The target is a type II toxin-antitoxin system PemK/MazF family toxin from Alphaproteobacteria, or possibly one domain of it.

Target sequence: MPTFEVGQIVSVPFPYVEVTTTRRRPALVVSQGLGDNNALVWVLMITSSDNRAWPGDVIIPEKSAVTGLRSSSVVRTAKIATVEASAVRAIGKLEPDTMTTVRDALRTALWL

Starting minibinder sequence: LAEIRREFNALAKVAERMVREKNSTPAEILEMQDSIDGYLDFLDEAFEEEPSEDIPRYKRRLKQLVKELDALL

Structure prediction before any mutation:
């Protein structure tokens, strides 16, 4: 059974450049299951707002406990990844207003 | 902690080489900066679970390397 949906904040495994150890990081689900057996899903990376800002980063307001994030964070809309759907773990949800901002950014980037 | 030190050293070595050689593309630099950001986030979690004097030092170095990489963009 699918355990994720668009707008959900999840933990995903993320291999680091030229490092053999995989750690997990938060991400935002932005697609349904894709490919054969819905095995794949697209996510946008989430990182601390203390880190260097990228153009297009969408601030996640700290007002909601429903995100499951431990610190002030941003959605990095320029950093999309395809991950295995079975490897995601739900940790929270993005507020609807913030999801609208992310959706608009994706619509622009994808020429939709 | 010993695995974190190995991971930090490996990540820092790649970033240091990119800064020294100055022949990386903008996309390669951005990928490295995002990898560092993700690891910085992991270090914050690791520090909360088990404080260590080494972790703030690793974070300071990685943040400095992000700045140096940014100068190449």

Every structure and every effect on binding described here comes from computation, not from an experiment.

## Variant 1: E31L+F42R

E31L+F42R is predicted to bind far worse than the starting design, which remains the current lead. Both changes lie on the binder's second helix. Leucine at 31 still touches target K79 but cannot keep glutamate's salt bridge. F42 rests against target R23, and its replacement puts a positive charge beside that arginine. A lost attraction and a new repulsion could both contribute.

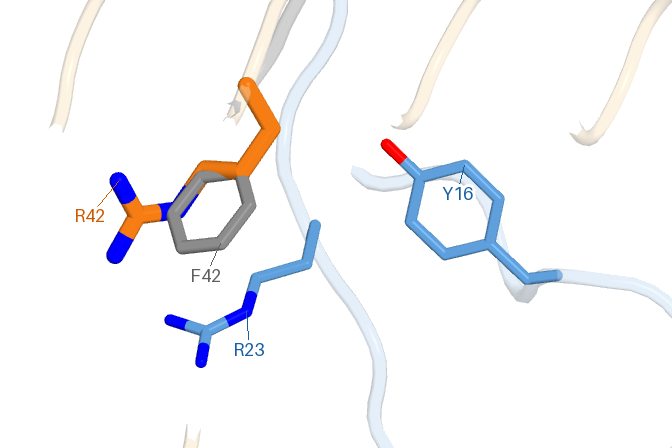
F42R is shown near target Y16 and R23, with the old side chain in gray, the new one in orange and target residues in blue. The close-ups each come from a single predicted structure, whose polar contacts are dashed; the discussion ignores those that don't recur across predictions.

## Variant 2: D41T

Computed binding goes down with D41T. On the second helix, D41 hydrogen-bonds to target T47 and N51 and to the backbone of S48. Threonine only grazes these residues. It is polar too, but its hydroxyl apparently lacks the reach and geometry to stand in for a carboxylate.

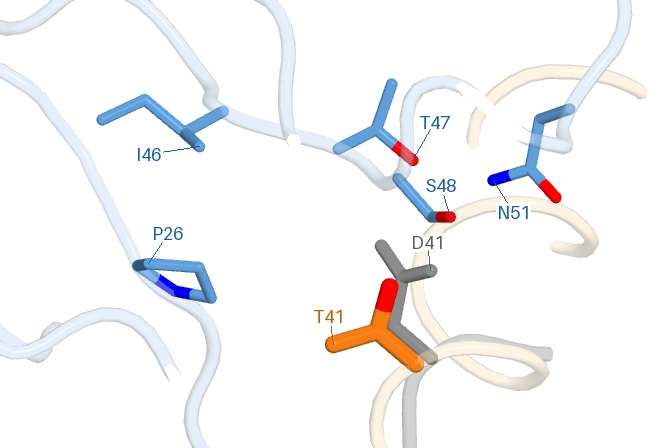
D41T is shown with target P26, I46, T47, S48 and N51.

## Variant 3: S35N

S35N is predicted to bind better and becomes the current lead. Serine at this second-helix position makes only glancing contact with target F14, Y16 and V17, whereas the longer asparagine hydrogen-bonds to the backbone of Y16. That bond is a plausible source of the gain, though other contacts shift too. Binder R6 gains a hydrogen bond to the target T20 backbone and binder A10 meets target V19, while M32, Y39 and V66 of the binder lose packing contacts.

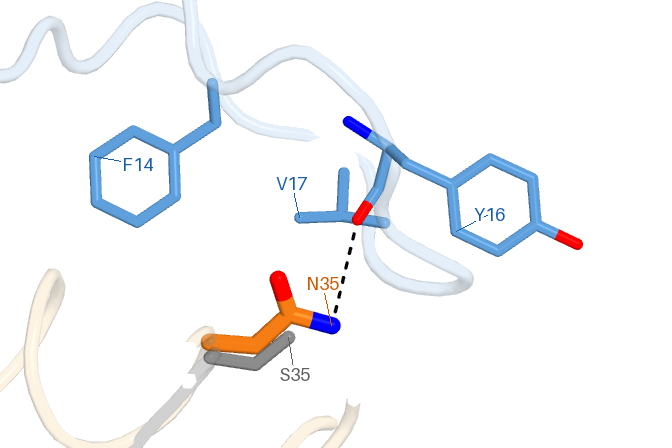
S35N is shown beside target F14, Y16 and V17.

## Variant 4: D34Q+D70Q

By the model, D34Q+D70Q is much less likely to bind than the current lead. D34, on the second helix, forms salt bridges with target R25 and R76 and lies against W54 and K79. D70, on the third helix, pairs with target R52. Glutamine removes the charge at both positions, which may explain the drop, but the complex is too uncertain to show what the new side chains do.

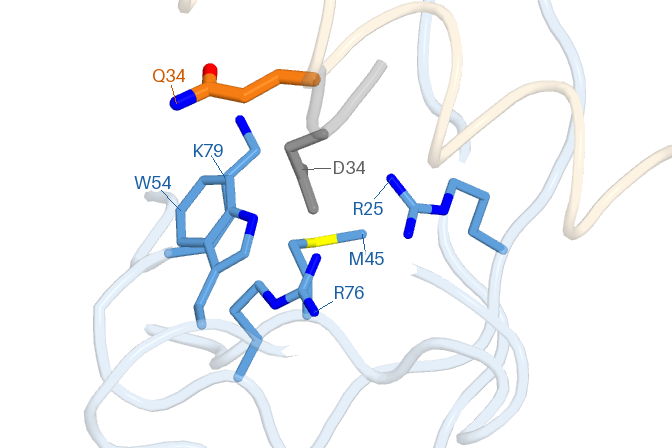
D34Q is shown among target R25, M45, W54, R76 and K79.

## Variant 5: D37T

D37T ranks far worse. The aspartate, a helical turn from binder D34, touches target N51 and forms a salt bridge with R76. Threonine keeps the N51 contact and even adds a hydrogen bond there, but gives up the bridge. This suggests that the charge pairing is worth more than a neutral hydrogen bond, although the binder's first helix also loses contacts with target V19, T20 and T21.

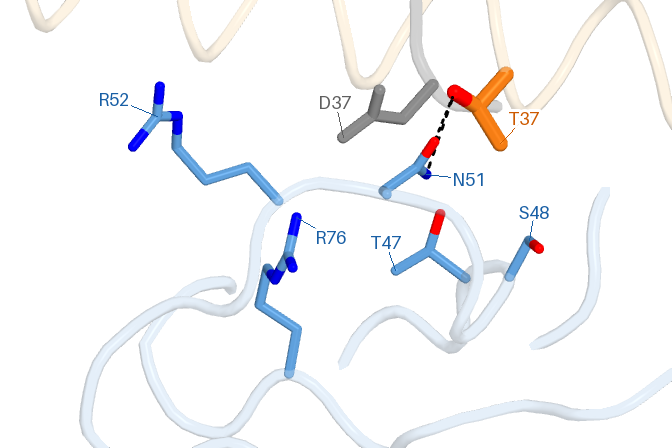
D37T is shown with target T47, S48, N51, R52 and R76.

## Variant 6: G38A

G38A is predicted to be tolerated, ranking about level with the current lead, and is not carried forward. Glycine here on the second helix hardly reaches the target, while alanine's methyl group meets target F14 and R25. Meanwhile binder E3 gains a salt bridge with target R23, and binder R6 and E7 lose hydrogen bonds to target T20 and T21. There seems to be room for a methyl group, with no net benefit.

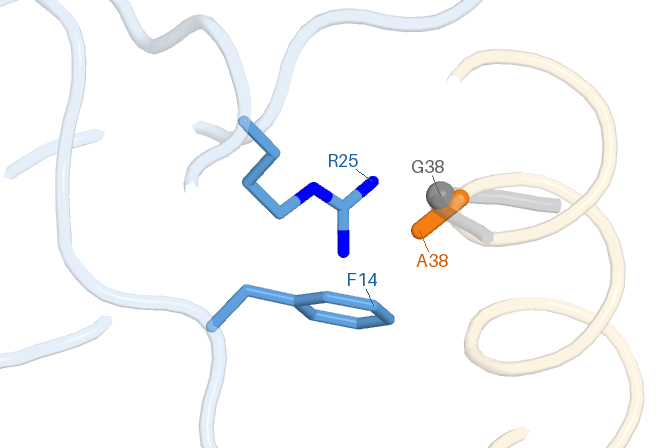
G38A is shown next to target F14 and R25.

## Variant 7: E7V+Y39F

With E7V+Y39F, computed binding falls. E7, on the first helix, hydrogen-bonds to target T21 and forms a salt bridge with R23. Valine offers only nonpolar contact, with target Y16 and T21. On the second helix, Y39 is barely in contact, and phenylalanine settles against target Y16. The added packing, and a new bridge from binder E3 to target R23, may fail to repay the loss of E7's polar bonds, but neither change is tested alone.

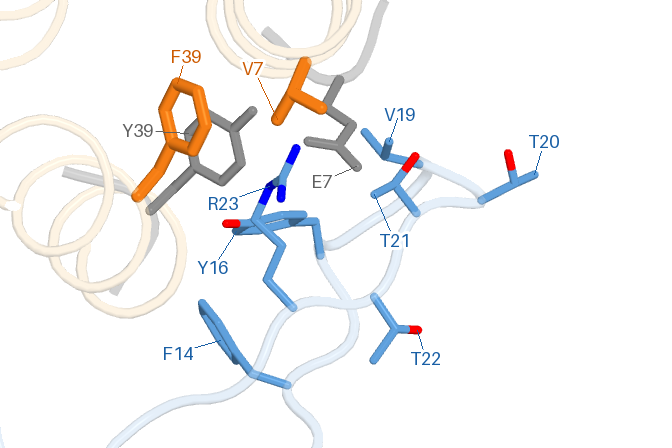
E7V and Y39F are shown with target F14, Y16, V19, T20, T21, T22 and R23.

## Variant 8: D34Y+E49Q

D34Y+E49Q is predicted to be highly damaging. Tyrosine at 34 makes broad contact with target F14, R25, M45, W54 and K79 and hydrogen-bonds to R25, but the aspartate's salt bridges to R25 and R76 are gone. At the end of the second helix, E49 pairs with target R70, whereas glutamine finds no lasting partner. More contact surface apparently does not make up for the loss of charge at these positions.

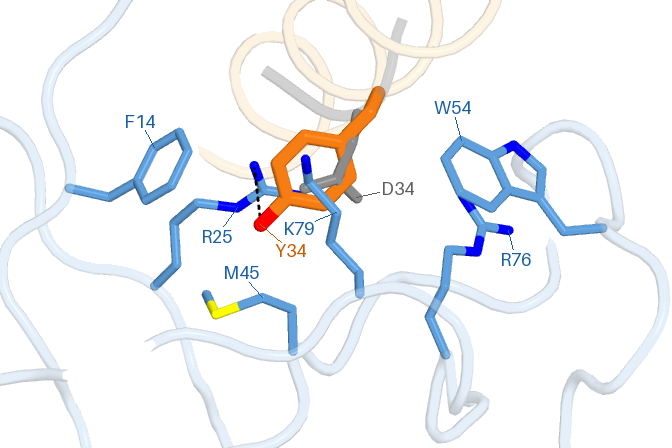
D34Y is shown among target F14, R25, M45, W54, R76 and K79.

## Variant 9: E31K+E45W

E31K+E45W ranks far below the current lead, and the model cannot place this binder reliably. Before the changes, E31 touches target Y16 and pairs with K79, while E45, further along the second helix, lies against target R70. Lysine would bring like charge toward K79, and tryptophan would put a bulky neutral ring where an acid sits near R70. Either could be responsible.

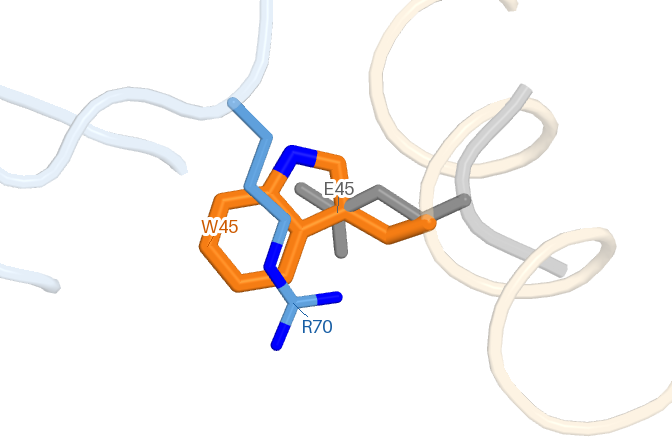
E45W is shown beside target R70.

## Variant 10: Q33T+D34M

Predicted binding drops sharply with Q33T+D34M, again without a dependable bound structure. Q33, on the second helix, hydrogen-bonds to target R52, which the shorter threonine might not reach. Methionine at 34 cannot form salt bridges with target R25 and R76. The result fits the other variants that neutralize D34, although threonine may add a cost of its own.

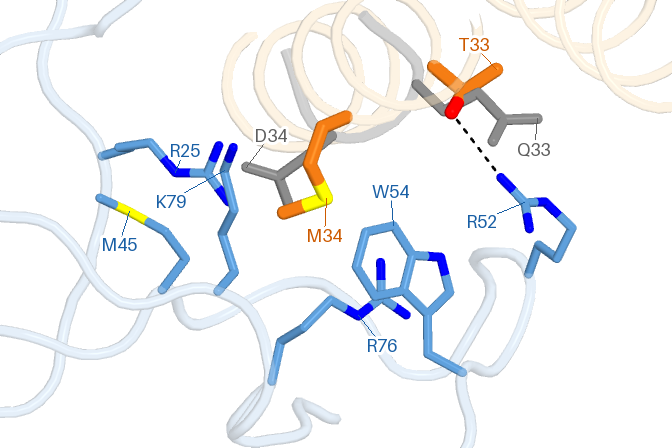
Q33T and D34M are shown with target R25, M45, R52, W54, R76 and K79.

## Variant 11: L73Y

L73Y is predicted to bind worse. This is the binder's last residue, just beyond the third helix, and neither leucine nor tyrosine makes consistent contact with the target. The hydrogen bond from binder R6 to the target T20 backbone disappears, but the contacts give no clear explanation for the decline.

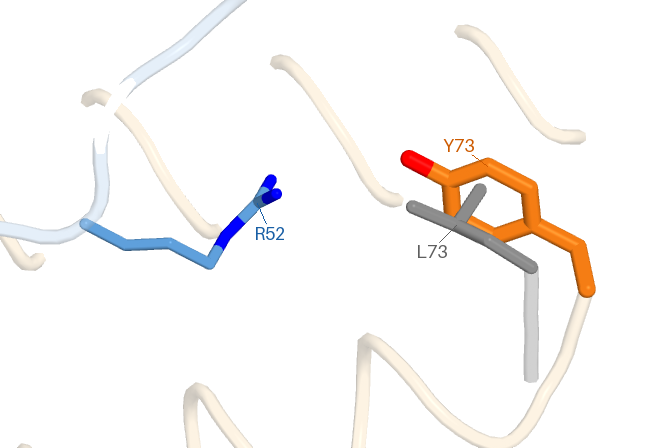
L73Y is shown with target R52.

## Variant 12: F42D

F42D makes binding much less likely, by the model. Aspartate stays in contact with target R23 and adds a hydrogen bond to Y16, but forms no salt bridge. Contacts between the first helix and the target's V19 to T21 stretch also rearrange. An acid might seem a natural partner for R23, yet the position appears to prefer phenylalanine's broad nonpolar face, which would also fit the result with arginine in variant 1.

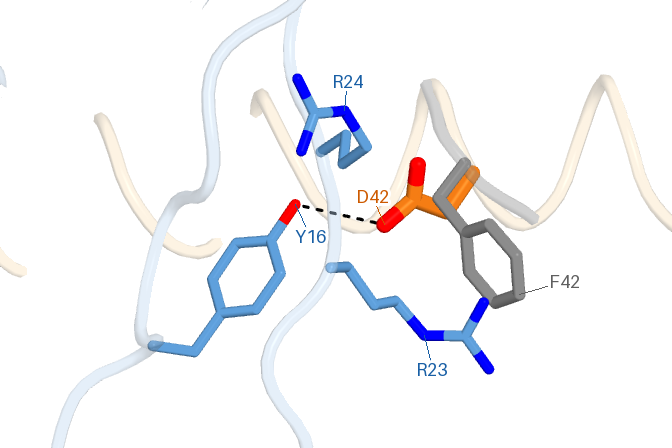
F42D is shown near target Y16, R23 and R24.

## Variant 13: N35K+D70A

N35K+D70A is predicted to bind far worse, and its placement on the target is uncertain. Lysine replaces the asparagine that bonds to the target Y16 backbone and brings positive charge to an already basic surface. Alanine at 70 cannot keep the salt bridge with target R52. As in variant 4, the loss of D70 comes with another change, so its own importance is unresolved.

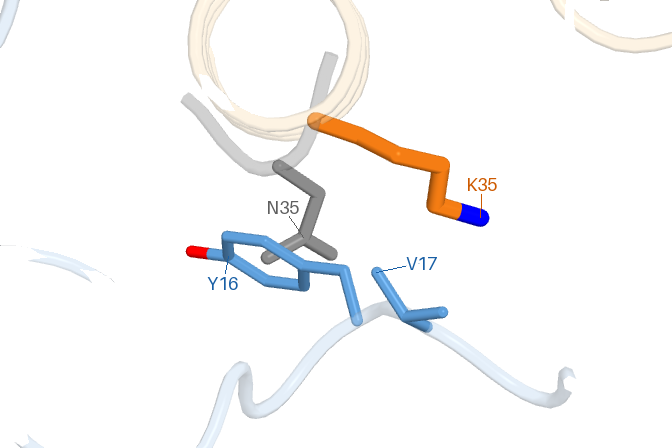
N35K is shown beside target Y16 and V17.

## Variant 14: D37K+F42Y

Computed binding falls steeply for D37K+F42Y, which yields no trustworthy complex. Lysine reverses the charge that pairs with target R76, and tyrosine adds a hydroxyl to the ring lying against target R23. Given the effect of D37T alone, the charge reversal is the likelier cause, but the conservative change at 42 cannot be assumed harmless.

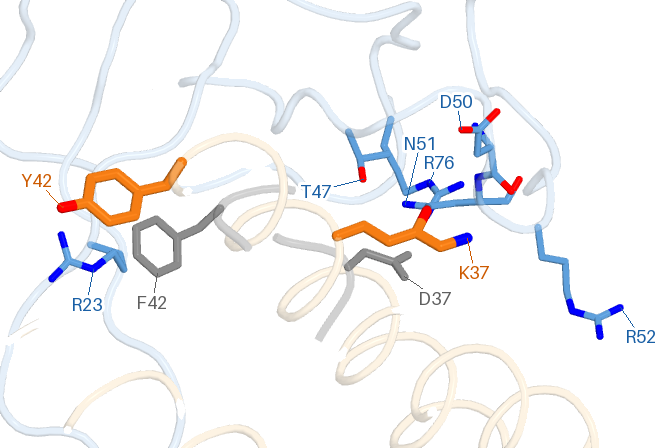
D37K and F42Y are shown with target R23, T47, D50, N51, R52 and R76.

## Variant 15: A10Y+D37Q

A10Y+D37Q ranks much worse. On the first helix, tyrosine extends alanine's contact with target V19 to include E18. Glutamine at 37 still touches target N51, but a hydrogen bond replaces the salt bridge to R76. Binder D34 also loses its backbone hydrogen bond to target R25, and binder D41 its packing against target T47. Tyrosine's share is unknown, but the result again suggests that position 37 needs its negative charge.

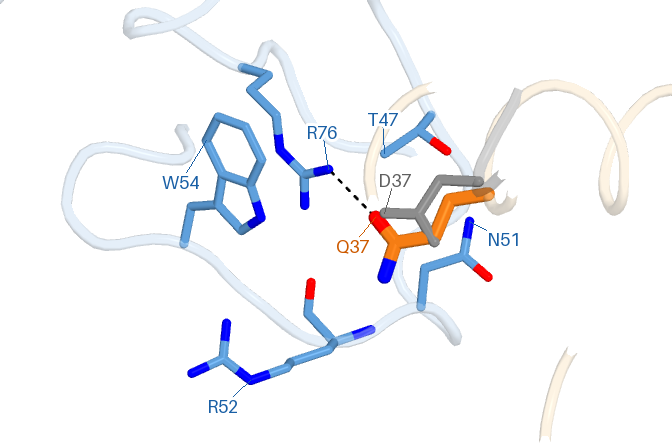
D37Q is shown with target T47, N51, R52, W54 and R76.

## Variant 16: V14K+Q33L

V14K+Q33L is predicted to be advantageous, and both changes join S35N in the current lead. On the first helix, lysine only brushes target E18, as valine does, so any benefit might come from longer-range attraction. Leucine at 33 trades glutamine's hydrogen bond with target R52 for packing against it, and binder V66 regains contact with the same residue. Nonpolar groups can fit well along an arginine side chain, but neither change can be credited separately.

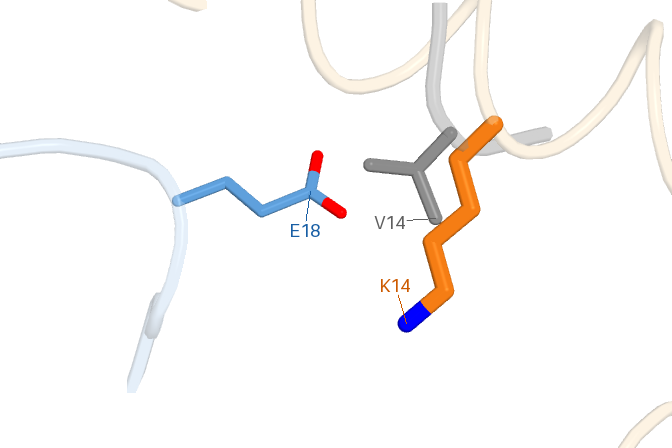
V14K is shown near target E18.

## Variant 17: D34E+L40M

D34E+L40M is predicted to bind worse than the current lead and is not kept. Glutamate preserves the salt bridges to target R25 and R76 and the contacts with W54 and K79. At 40, on the second helix, both leucine and methionine only skim target N51. The contacts do not explain the loss, though the longer acid may fit less comfortably. The drop is smaller than in the variants that remove the charge at 34.

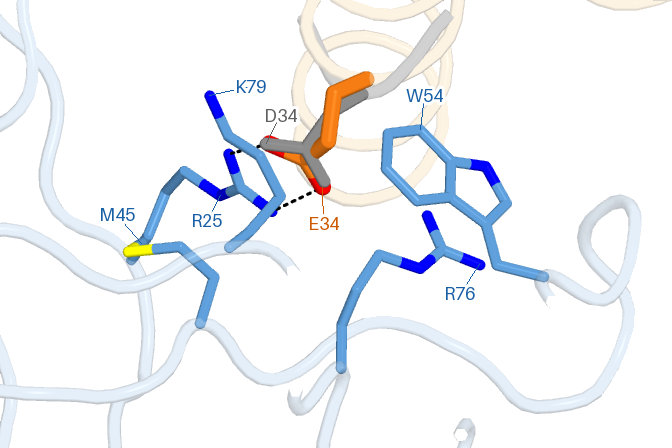
D34E is shown among target R25, M45, W54, R76 and K79.

## The final design

The best design is variant 16, which carries V14K+Q33L+S35N. It ranks better than the starting design, and its interface is predicted with confidence.

Final sequence: LAEIRREFNALAKKAERMVREKNSTPAEILEMLDNIDGYLDFLDEAFEEEPSEDIPRYKRRLKQLVKELDALL

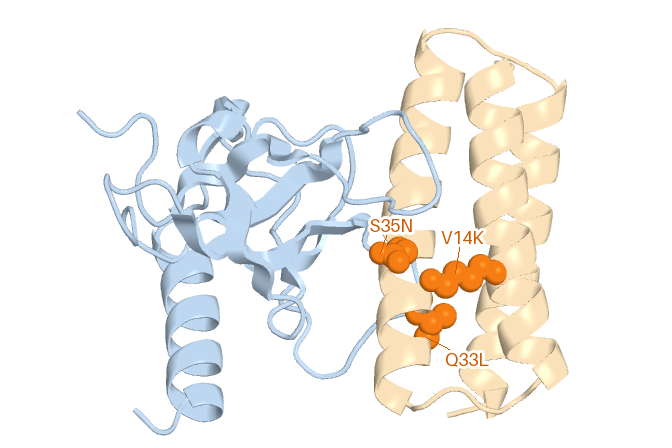
The final complex is shown with the target in pale blue, the binder in pale orange and the side chains that differ from the start as orange spheres.

## What the target asks of a binder

The predictions favor an acidic helix laid across the target's basic surface, with aspartates at binder positions 34, 37 and 41. D34 and D37 pair with target R25 and R76, and D41 hydrogen-bonds to target T47, S48 and N51. Single changes support the roles of 37 and 41. Position 34 is only changed in pairs, but every such variant ranks worse, even with glutamate.

Around this center, the predictions favor phenylalanine at 42 against target R23 and asparagine at 35 near target Y16. In the final model, that asparagine lies against Y16, along with binder L11 and Y39, and its earlier backbone hydrogen bond is not evident. Binder L30 covers target W54, while L33 and V66 meet target R52. Leucine at 33 is supported only together with lysine at 14, and either glycine or alanine is tolerated at 38.

The outer acids look worth keeping, though none is tested alone: E7 pairs with target R23, E31 with K79, E48 and E49 with R70, and D70 with R52. The predictions argue against placing positive charge beside the target's arginines and K79, putting a charged residue at 42, or trading a salt bridge for a neutral hydrogen bond or a larger contact surface.